Researcher: The target is a DUF3168 domain-containing protein, with this sequence: MSHPLPDLQKLVIDYLNRPGIVQGLEGELAGTTVGGVRPSTEEDPHPYVLVLATGGPGQHDRVLYTAQITIDSYAPTSWWAGELARRVGDAVHALPSADGPVAVVQSPAPAELPDPDTDLRRYTATYQVTAKLGVAA

The starting design is a 75-residue minibinder: SAEQRRYIELLELDQRDVLARTRQMFDNHIREYRARFGNGEEANRNVRAFRAQERESLAYLQGFFDDLLAEARAA

Structure prediction before any mutation:
């Protein structure tokens, strides 16, 4: 059966929500959440990880799938946003695949980019993920 | 087999496209970086670091595809 292209955004979000990645972080990163949309409340700002599928043309490769994922890491200070981004990056580079190896290439080092819609500090990183069929299963 | 040869052909085309997209990603980043931070000595140093990361990423991807192709050819 031909497999549909995997929802790599969902796959990454589900993976990052596994215990031991950001769950249970303490101190300035306590309460960190991972999702595909920004939290709407500014009255209870907390660290969070925003995962966006930001690929250009949808990557219908011939025998592989390729997607571009942008991950924004938000935290109260530049130092903690950078640390959150590093931890997330380590996890993304370990992304599992049920059907074989996954290649992850990160754009140049995560960069702090101000987000005018929040007082939190943001580090953004972009990843190109290439995988064999069946990742979404 | 014909199926194996066809898979290898498609994988080689995917390799070409993935490597090209990776080069484009770094080119785009460097262009945006220079637009924001200029062409001074510090910016040039950072761009050289980005090009080194690009070379490492392409070598990493080459290894990934070499392994996939070797597996396919041995099957």
């Amino acid at each position: 059966m031909s497999h549909p292209l995997p929802d790599l955004q969902k796959l990454v979000i589900d993976y990052l929500n596994r215990p031991g990645i950001v769950q249970g972080l303490e101190g300035e990163l306590a309460g960190t959440t991972v999702g595909g949309v920004r939290p709407s409340t500014e009255e209870d700002p907390h660290p969070y990880v925003l995962v966006l599928a930001t690929g250009g043309p949808g990557q219908h490769d011939r025998v592989l799938y390729t997607a571009q994922i942008t991950i924004d890491s938000y935290a109260p200070t530049s130092w903690w946003a950078g640390e959150l981004a590093r931890r997330v990056g380590d996890a993304v580079h370990a992304l599992p695949s049920a059907d074989g190896p996954v290649a992850v290439v990160q754009s140049p080092a995560p960069a702090e980019l101000p987000d005018p819609d929040t007082d939190l500090r943001r580090y953004t990183a972009t990843y190109q993920v290439t995988a064999k069929l069946g990742v979404a299963a | 087999s014909a199926e194996q040869r066809r898979y290898i052909e498609l994988l080689e085309l995917d390799q070409r496209d993935v490597l090209a997209r990776t080069r484009q990603m770094f080119d785009n980043h460097i262009r945006e970086y220079r637009a924001r931070f200029g062409n001074g000595e510090e910016a040039n140093r950072n761009v050289r670091a980005f090009r080194a990361q690009e070379r490492e990423s392409l070598a990493y991807l080459q290894g990934f595809f070499d392994d996939l192709l070797a597996e396919a050819r041995a099957a």

Where does it sit?

Modeller: Two binder helices lie across the target's strands and adjoining loops. Helix 1 meets target D61 to T66, touches Q128 and reaches P108. Helix 2 follows target P101 to P108. All the structures and binding effects here are computed predictions, with none measured.

Researcher: Is the R21M variant worth synthesizing if I want tighter binding?

Modeller: Likely yes; it is predicted to bind better. In helix 1, R21 forms a salt bridge with target D61 and a hydrogen bond to T66. Methionine trades these for contact with target T66 and Q128, while binder D14 moves clear of the like-charged D61. A flexible, nonpolar side chain may suit this strand surface because it needs no polar partner when covered. This variant becomes the parent, the design that further changes build on.

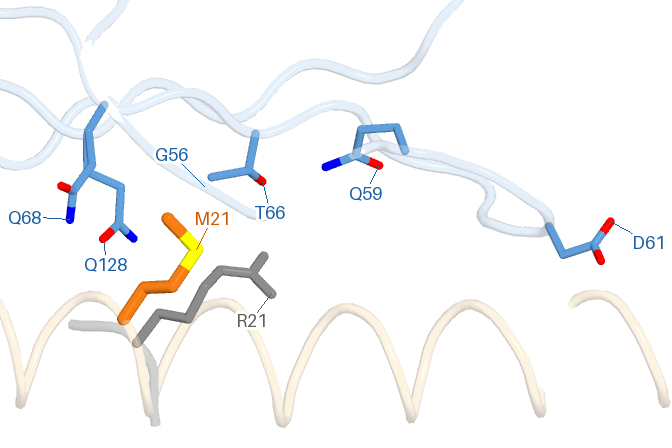
R21M near target D61, T66 and Q128, with the old side chain gray, the new one orange and target residues blue. The close-ups each come from a single predicted structure, whose polar contacts are dashed; the text follows the consensus of the predictions, so the two can differ.

Researcher: If the parent acquires D14E+L68I, which way does binding move?

Modeller: Downward, the prediction says. The longer E14 keeps the hydrogen bonds to the backbone of target V63 and L64 but loses the salt bridge with R62. In helix 2, residue 68 shifts from target L64 to P101. Either change could be responsible, and neither is kept.

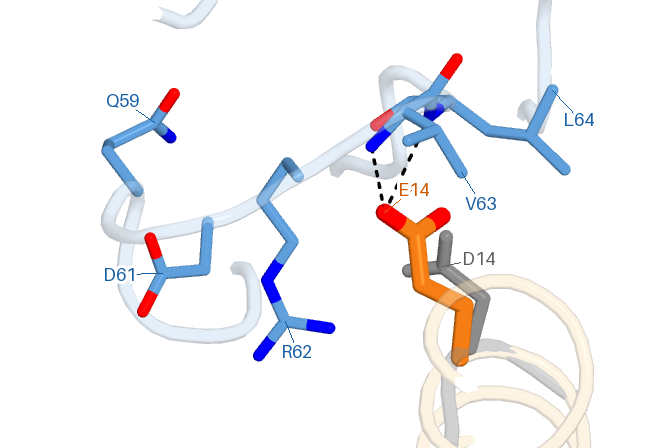
D14E beside target R62, V63 and L64.

Researcher: After D17Q+V18Q, how well does it bind?

Modeller: Probably far less well, and both are dropped. In the parent, D17 pairs with target R62 and the backbone of V18 hydrogen-bonds to target Q128. Losing the charge or enlarging residue 18 could hurt, but the variant has no reliable modelled placement to show which.

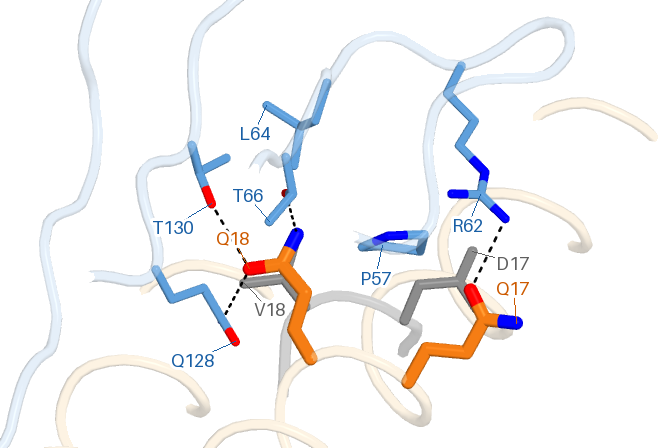
D17Q+V18Q with target R62, T66 and Q128.

Researcher: Would N44D be worth making?

Modeller: Probably not; predicted binding is about the same. This helix 2 position has no lasting contact with the target as asparagine or aspartate, so the parent stays.

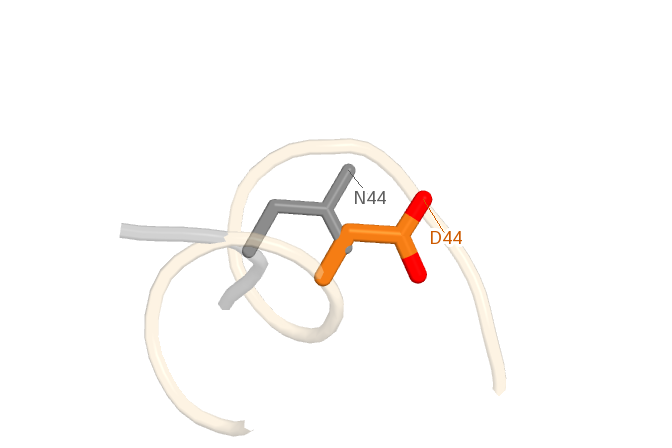
N44D, with no target residue close enough to draw.

Researcher: Suppose the parent takes L10I+F64H. Where does binding go?

Modeller: Sharply down in the prediction, so neither is kept. In the parent, L10 touches target D61 and V63, and F64 covers target P101, V102 and A103. A polar histidine may suit that nonpolar patch poorly. However, the variant's position on the target is too uncertain to read, and L10I could contribute.

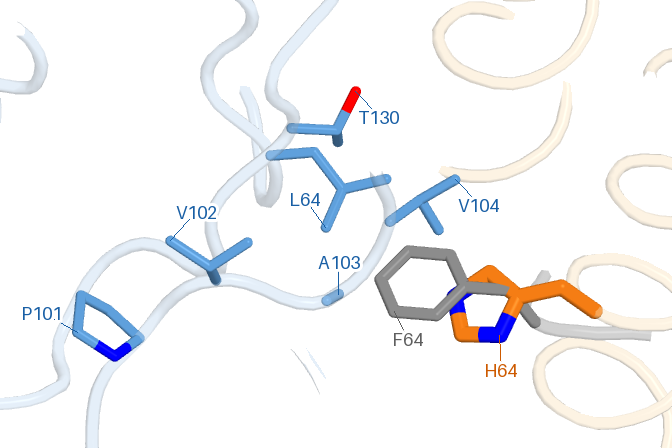
F64H by target P101, V102 and A103.

Researcher: How does it bind with Y60F+L68R?

Modeller: Probably less well than the parent, which stays. F60 still lies against target A103 and V105, but lacks the hydroxyl that bonds to the backbone of V104. Residue 68 moves from target L64 to P101, and binder F64 loses target V102. The missing hydrogen bond is a plausible cost, though the arginine may share the blame.

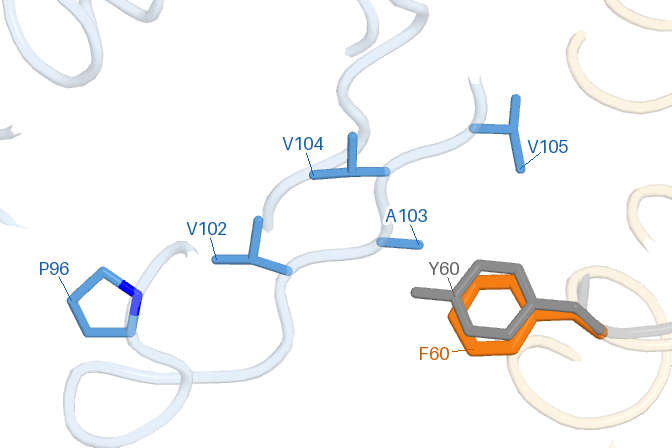
Y60F alongside target A103, V104 and V105.

Researcher: Is D14E+Y60F a candidate for synthesis?

Modeller: No, it is expected to bind much worse and is set aside. E14 retains both the salt bridge to target R62 and its backbone bonds here. F60 touches target V104 without a hydrogen bond and leaves A103 and V105, while binder L13 loses target R62. Both helices may be seated less well, but I can't divide the loss between the changes.

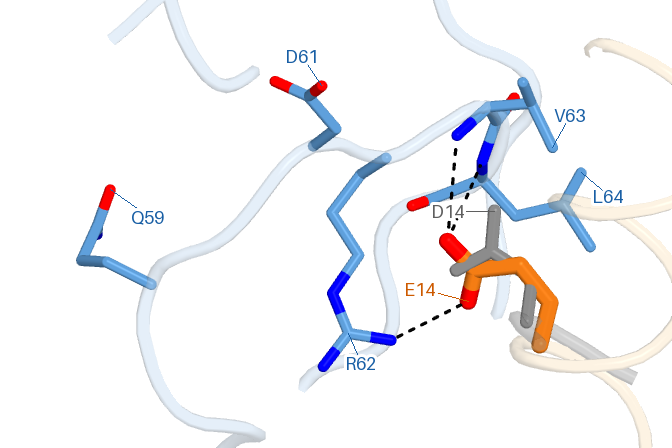
D14E next to target R62, V63 and L64.

Researcher: Which direction would F26W take binding?

Modeller: Most likely downward, so the parent keeps F26. Either ring rests on target P108, but with tryptophan, binder Q53 loses its bond to the target's Q106 backbone and binder L10 loses V63. The larger ring may nudge the helices without gaining a new partner.

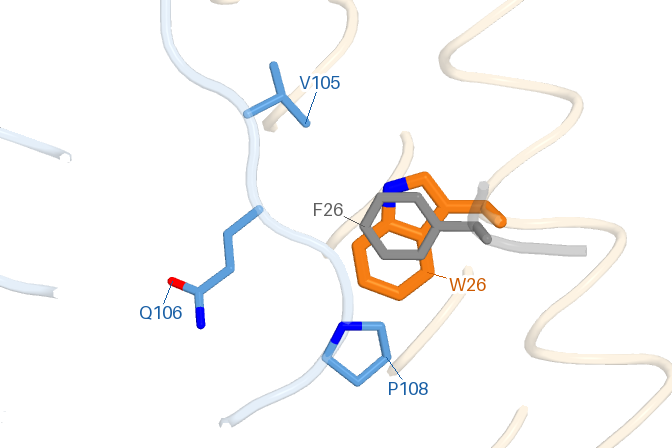
F26W near target Q106 and P108.

Researcher: And after Y60S+L68A?

Modeller: Predicted binding is far weaker, and neither change stays. Serine only grazes target Q106, giving up tyrosine's contacts with A103, V104 and V105. Alanine no longer reaches target L64. Binder R36 finds target L113, suggesting a shifted fit, but this apparently cannot replace the surface that the larger side chains cover.

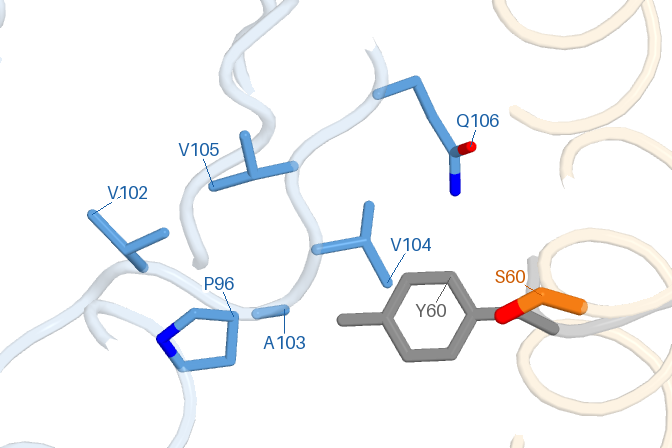
Y60S opposite target A103 to Q106.

Researcher: Should I make Y7E for tighter binding?

Modeller: Probably not; modelled binding hardly changes. Early in helix 1, Y7 leans on target V63 and hydrogen-bonds to K132, whereas glutamate just brushes them. Those contacts seem dispensable. The parent keeps Y7.

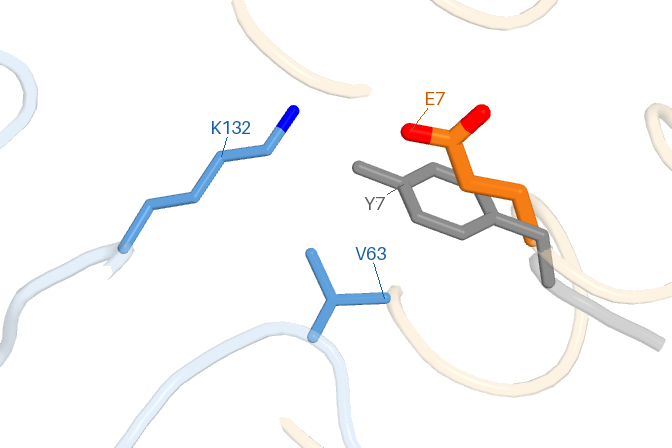
Y7E with target V63 and K132.

Researcher: If the parent gains F26K, does binding rise or fall?

Modeller: It is predicted to stay flat, so F26 remains. Lysine leaves target P108, lies along S107 and bonds to the Q106 backbone. Binder Q53 loses its own bond there, and binder F50 loses P108. The gains and losses may cancel, so a ring appears optional at position 26.

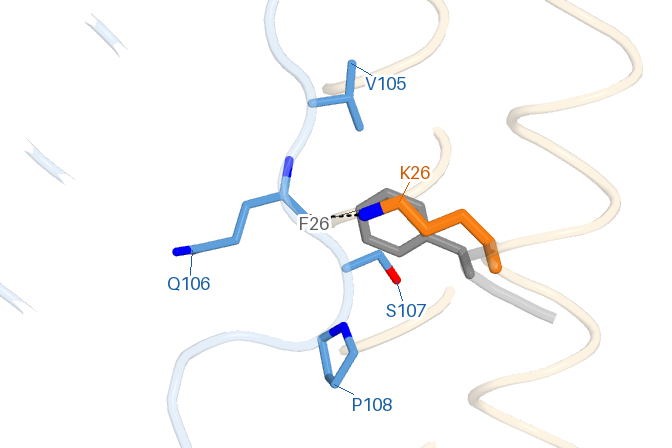
F26K beside target Q106, S107 and P108.

Researcher: How well does the D14G variant bind?

Modeller: Less well, by prediction, and it is discarded. Aspartate pairs with target R62 and accepts hydrogen bonds from the backbone of V63 and L64. Glycine has no side chain for either job and scarcely reaches L64. This single change suggests that the carboxylate helps hold the target loop, although glycine may also loosen the helix.

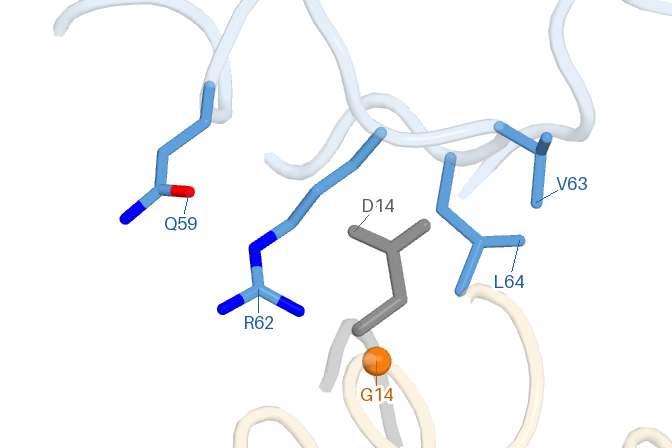
D14G facing target R62, V63 and L64.

Researcher: Is M21L worth ordering?

Modeller: Probably not, as its computed binding is level with the parent's. Leucine touches target P57 in place of T66 and Q128. The position seems to accept either nonpolar side chain, and M21 stays.

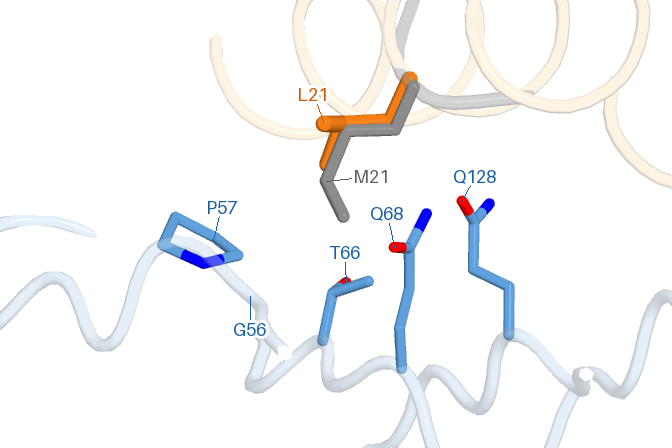
M21L among target P57, T66 and Q128.

Researcher: Where would V18M send binding?

Modeller: Steeply downward in the prediction, so V18 stays. Methionine reaches target T66, but the backbone hydrogen bonds from binder residues 18 and 22 to target Q128 disappear. I infer that the longer side chain disturbs helix 1's close approach to the strands.

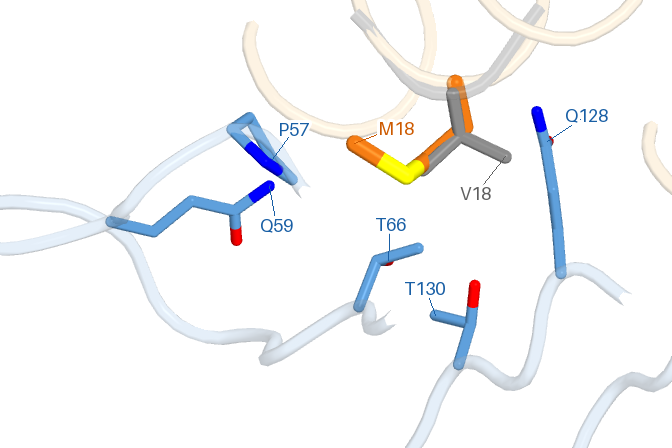
V18M near target T66 and Q128.

Researcher: After E9R+H29A, how does it bind?

Modeller: Probably better than before. Both are in helix 1, where residue 9 has no persistent target contact in either form. Alanine at 29 still touches target P108, and binder F50 gains target A109. The smaller residue may let that loop settle closer, but a charge or helix effect from E9R is also possible. Both changes join R21M in the new parent.

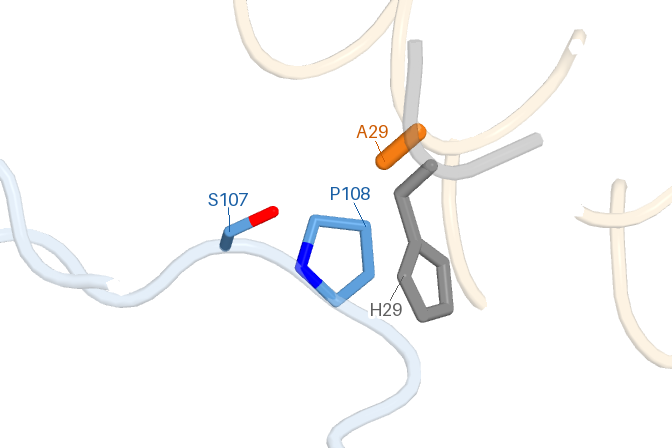
H29A by target S107 and P108.

Researcher: Would T22I+F50G repay synthesis?

Modeller: No, it likely binds worse, and the parent stands. Isoleucine swaps threonine's hydrogen bond to target Q128 for nonpolar contact with V105 and Q128. Glycine removes the helix 2 ring that covers target P108 and A109, and may weaken the helix too. Either could account for the loss.

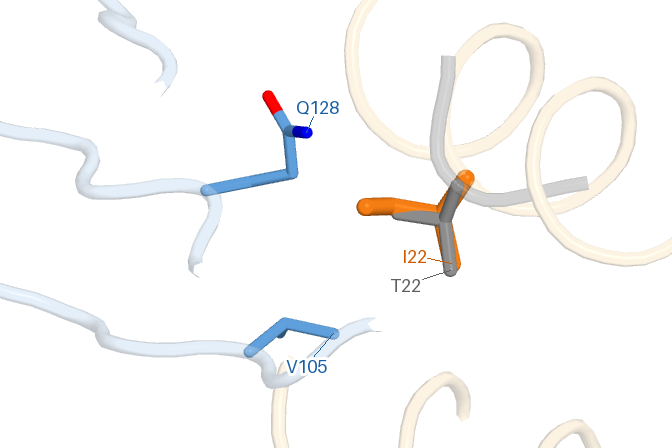
T22I with target V105 and Q128.

Researcher: Imagine the parent with L13E+L61W. Which way does binding move?

Modeller: Far downward, as modelled, so both are dropped. E13 has only a faint contact with target R62, where leucine rests against it. W61 spreads beyond target V105 to A103, Q128 and T130, even hydrogen-bonding to Q128. Yet binder Y60 loses its bond to target V104, binder S57 loses V105, and binder F64 loses P101. The bulky ring may displace its neighbours, though L13E could also matter.

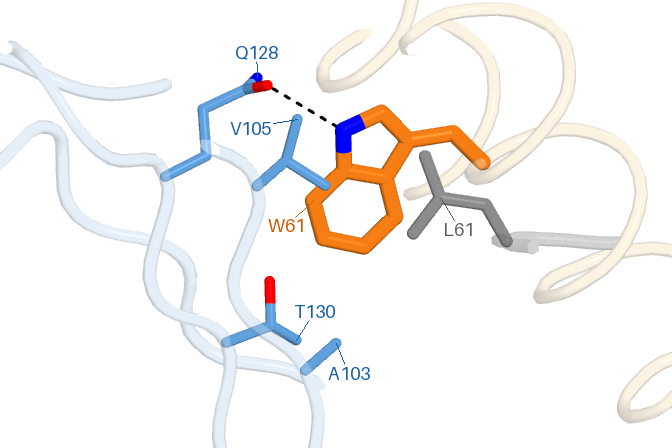
L61W against target A103, V105, Q128 and T130.

Researcher: How does binding look after Q53V?

Modeller: About the same, by prediction, and Q53 stays. Valine gives up glutamine's bond to the target's Q106 backbone and its contact with P108, while binder F26 gains target V105. That bond seems expendable, so its loss alone probably doesn't explain the F26W result.

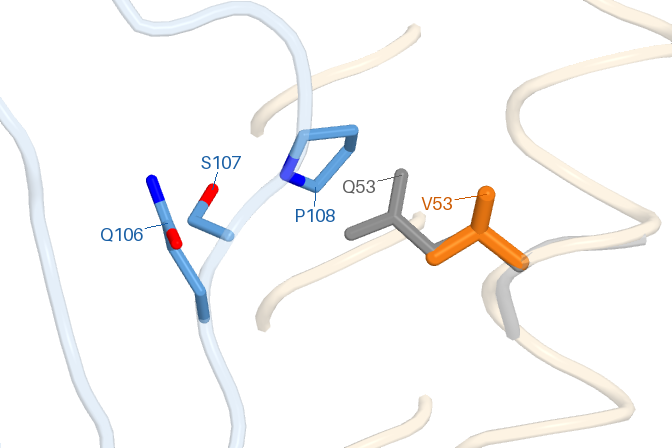
Q53V near target Q106, S107 and P108.

Researcher: Is R16N+L61D worth making for tighter binding?

Modeller: No, it is predicted to bind much worse, and neither is kept. N16 removes a positive charge near target R62, which ought to help. D61 in the binder hydrogen-bonds to target Q106 but abandons V105, which binder S57 also loses. Putting a charge by that nonpolar side chain is the likelier cost, although no variant separates the two changes.

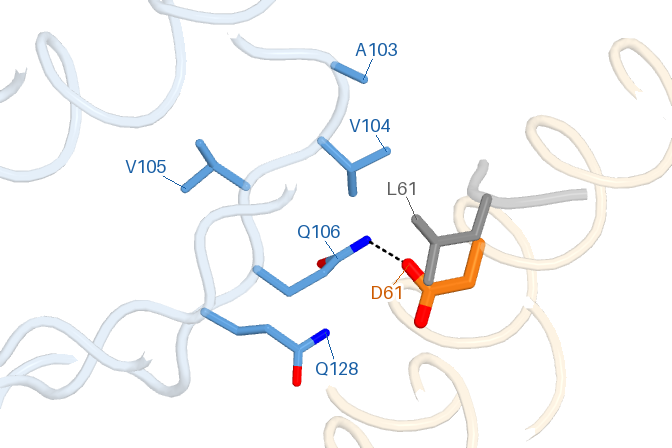
L61D by target V105 and Q106.

Researcher: Which design comes out best overall?

Modeller: The one with E9R+R21M+H29A, predicted to bind far better than the start: SAEQRRYIRLLELDQRDVLAMTRQMFDNAIREYRARFGNGEEANRNVRAFRAQERESLAYLQGFFDDLLAEARAA

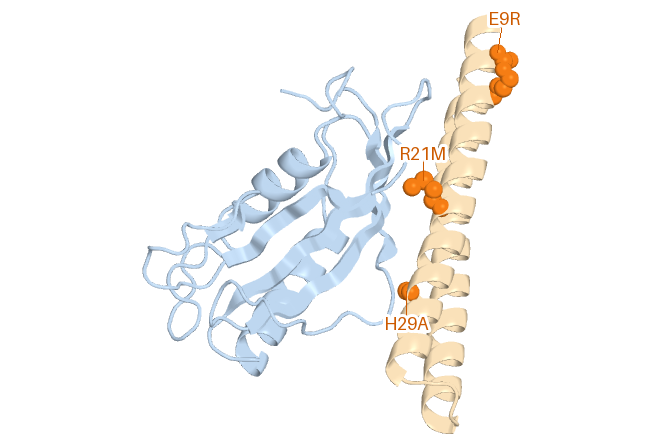
The whole final complex, with the target pale blue, the binder pale orange and side chains that differ from the start as orange spheres.

Researcher: So what does this target want from a binder?

Modeller: On helix 1, the predictions favor D14 for the backbone of target V63 and L64, a compact V18, and methionine or leucine at 21 against the surface around target P57 and T66. They also favor A29 beside target P108, though only in combination with R9. D17 pairs with target R62 and T22 bonds to Q128; both look worth keeping, but neither is changed alone.

On helix 2, they favor nonpolar cover from target P101 to A109: F64 over P101 to A103, L61 on V105, F50 on P108 and A109, and Y60 with its hydroxyl bonded to the V104 backbone. That evidence comes from paired changes, so each residue's share is uncertain.

Positions 7, 44 and 53 tolerate the changes tried, as 26 does lysine. The predictions argue against extra bulk at 18, 26 and probably 61, against stripping the side chain from 14, and probably against small or polar replacements at 50, 60, 61 and 64. A new contact is no sure gain when established ones are lost around it.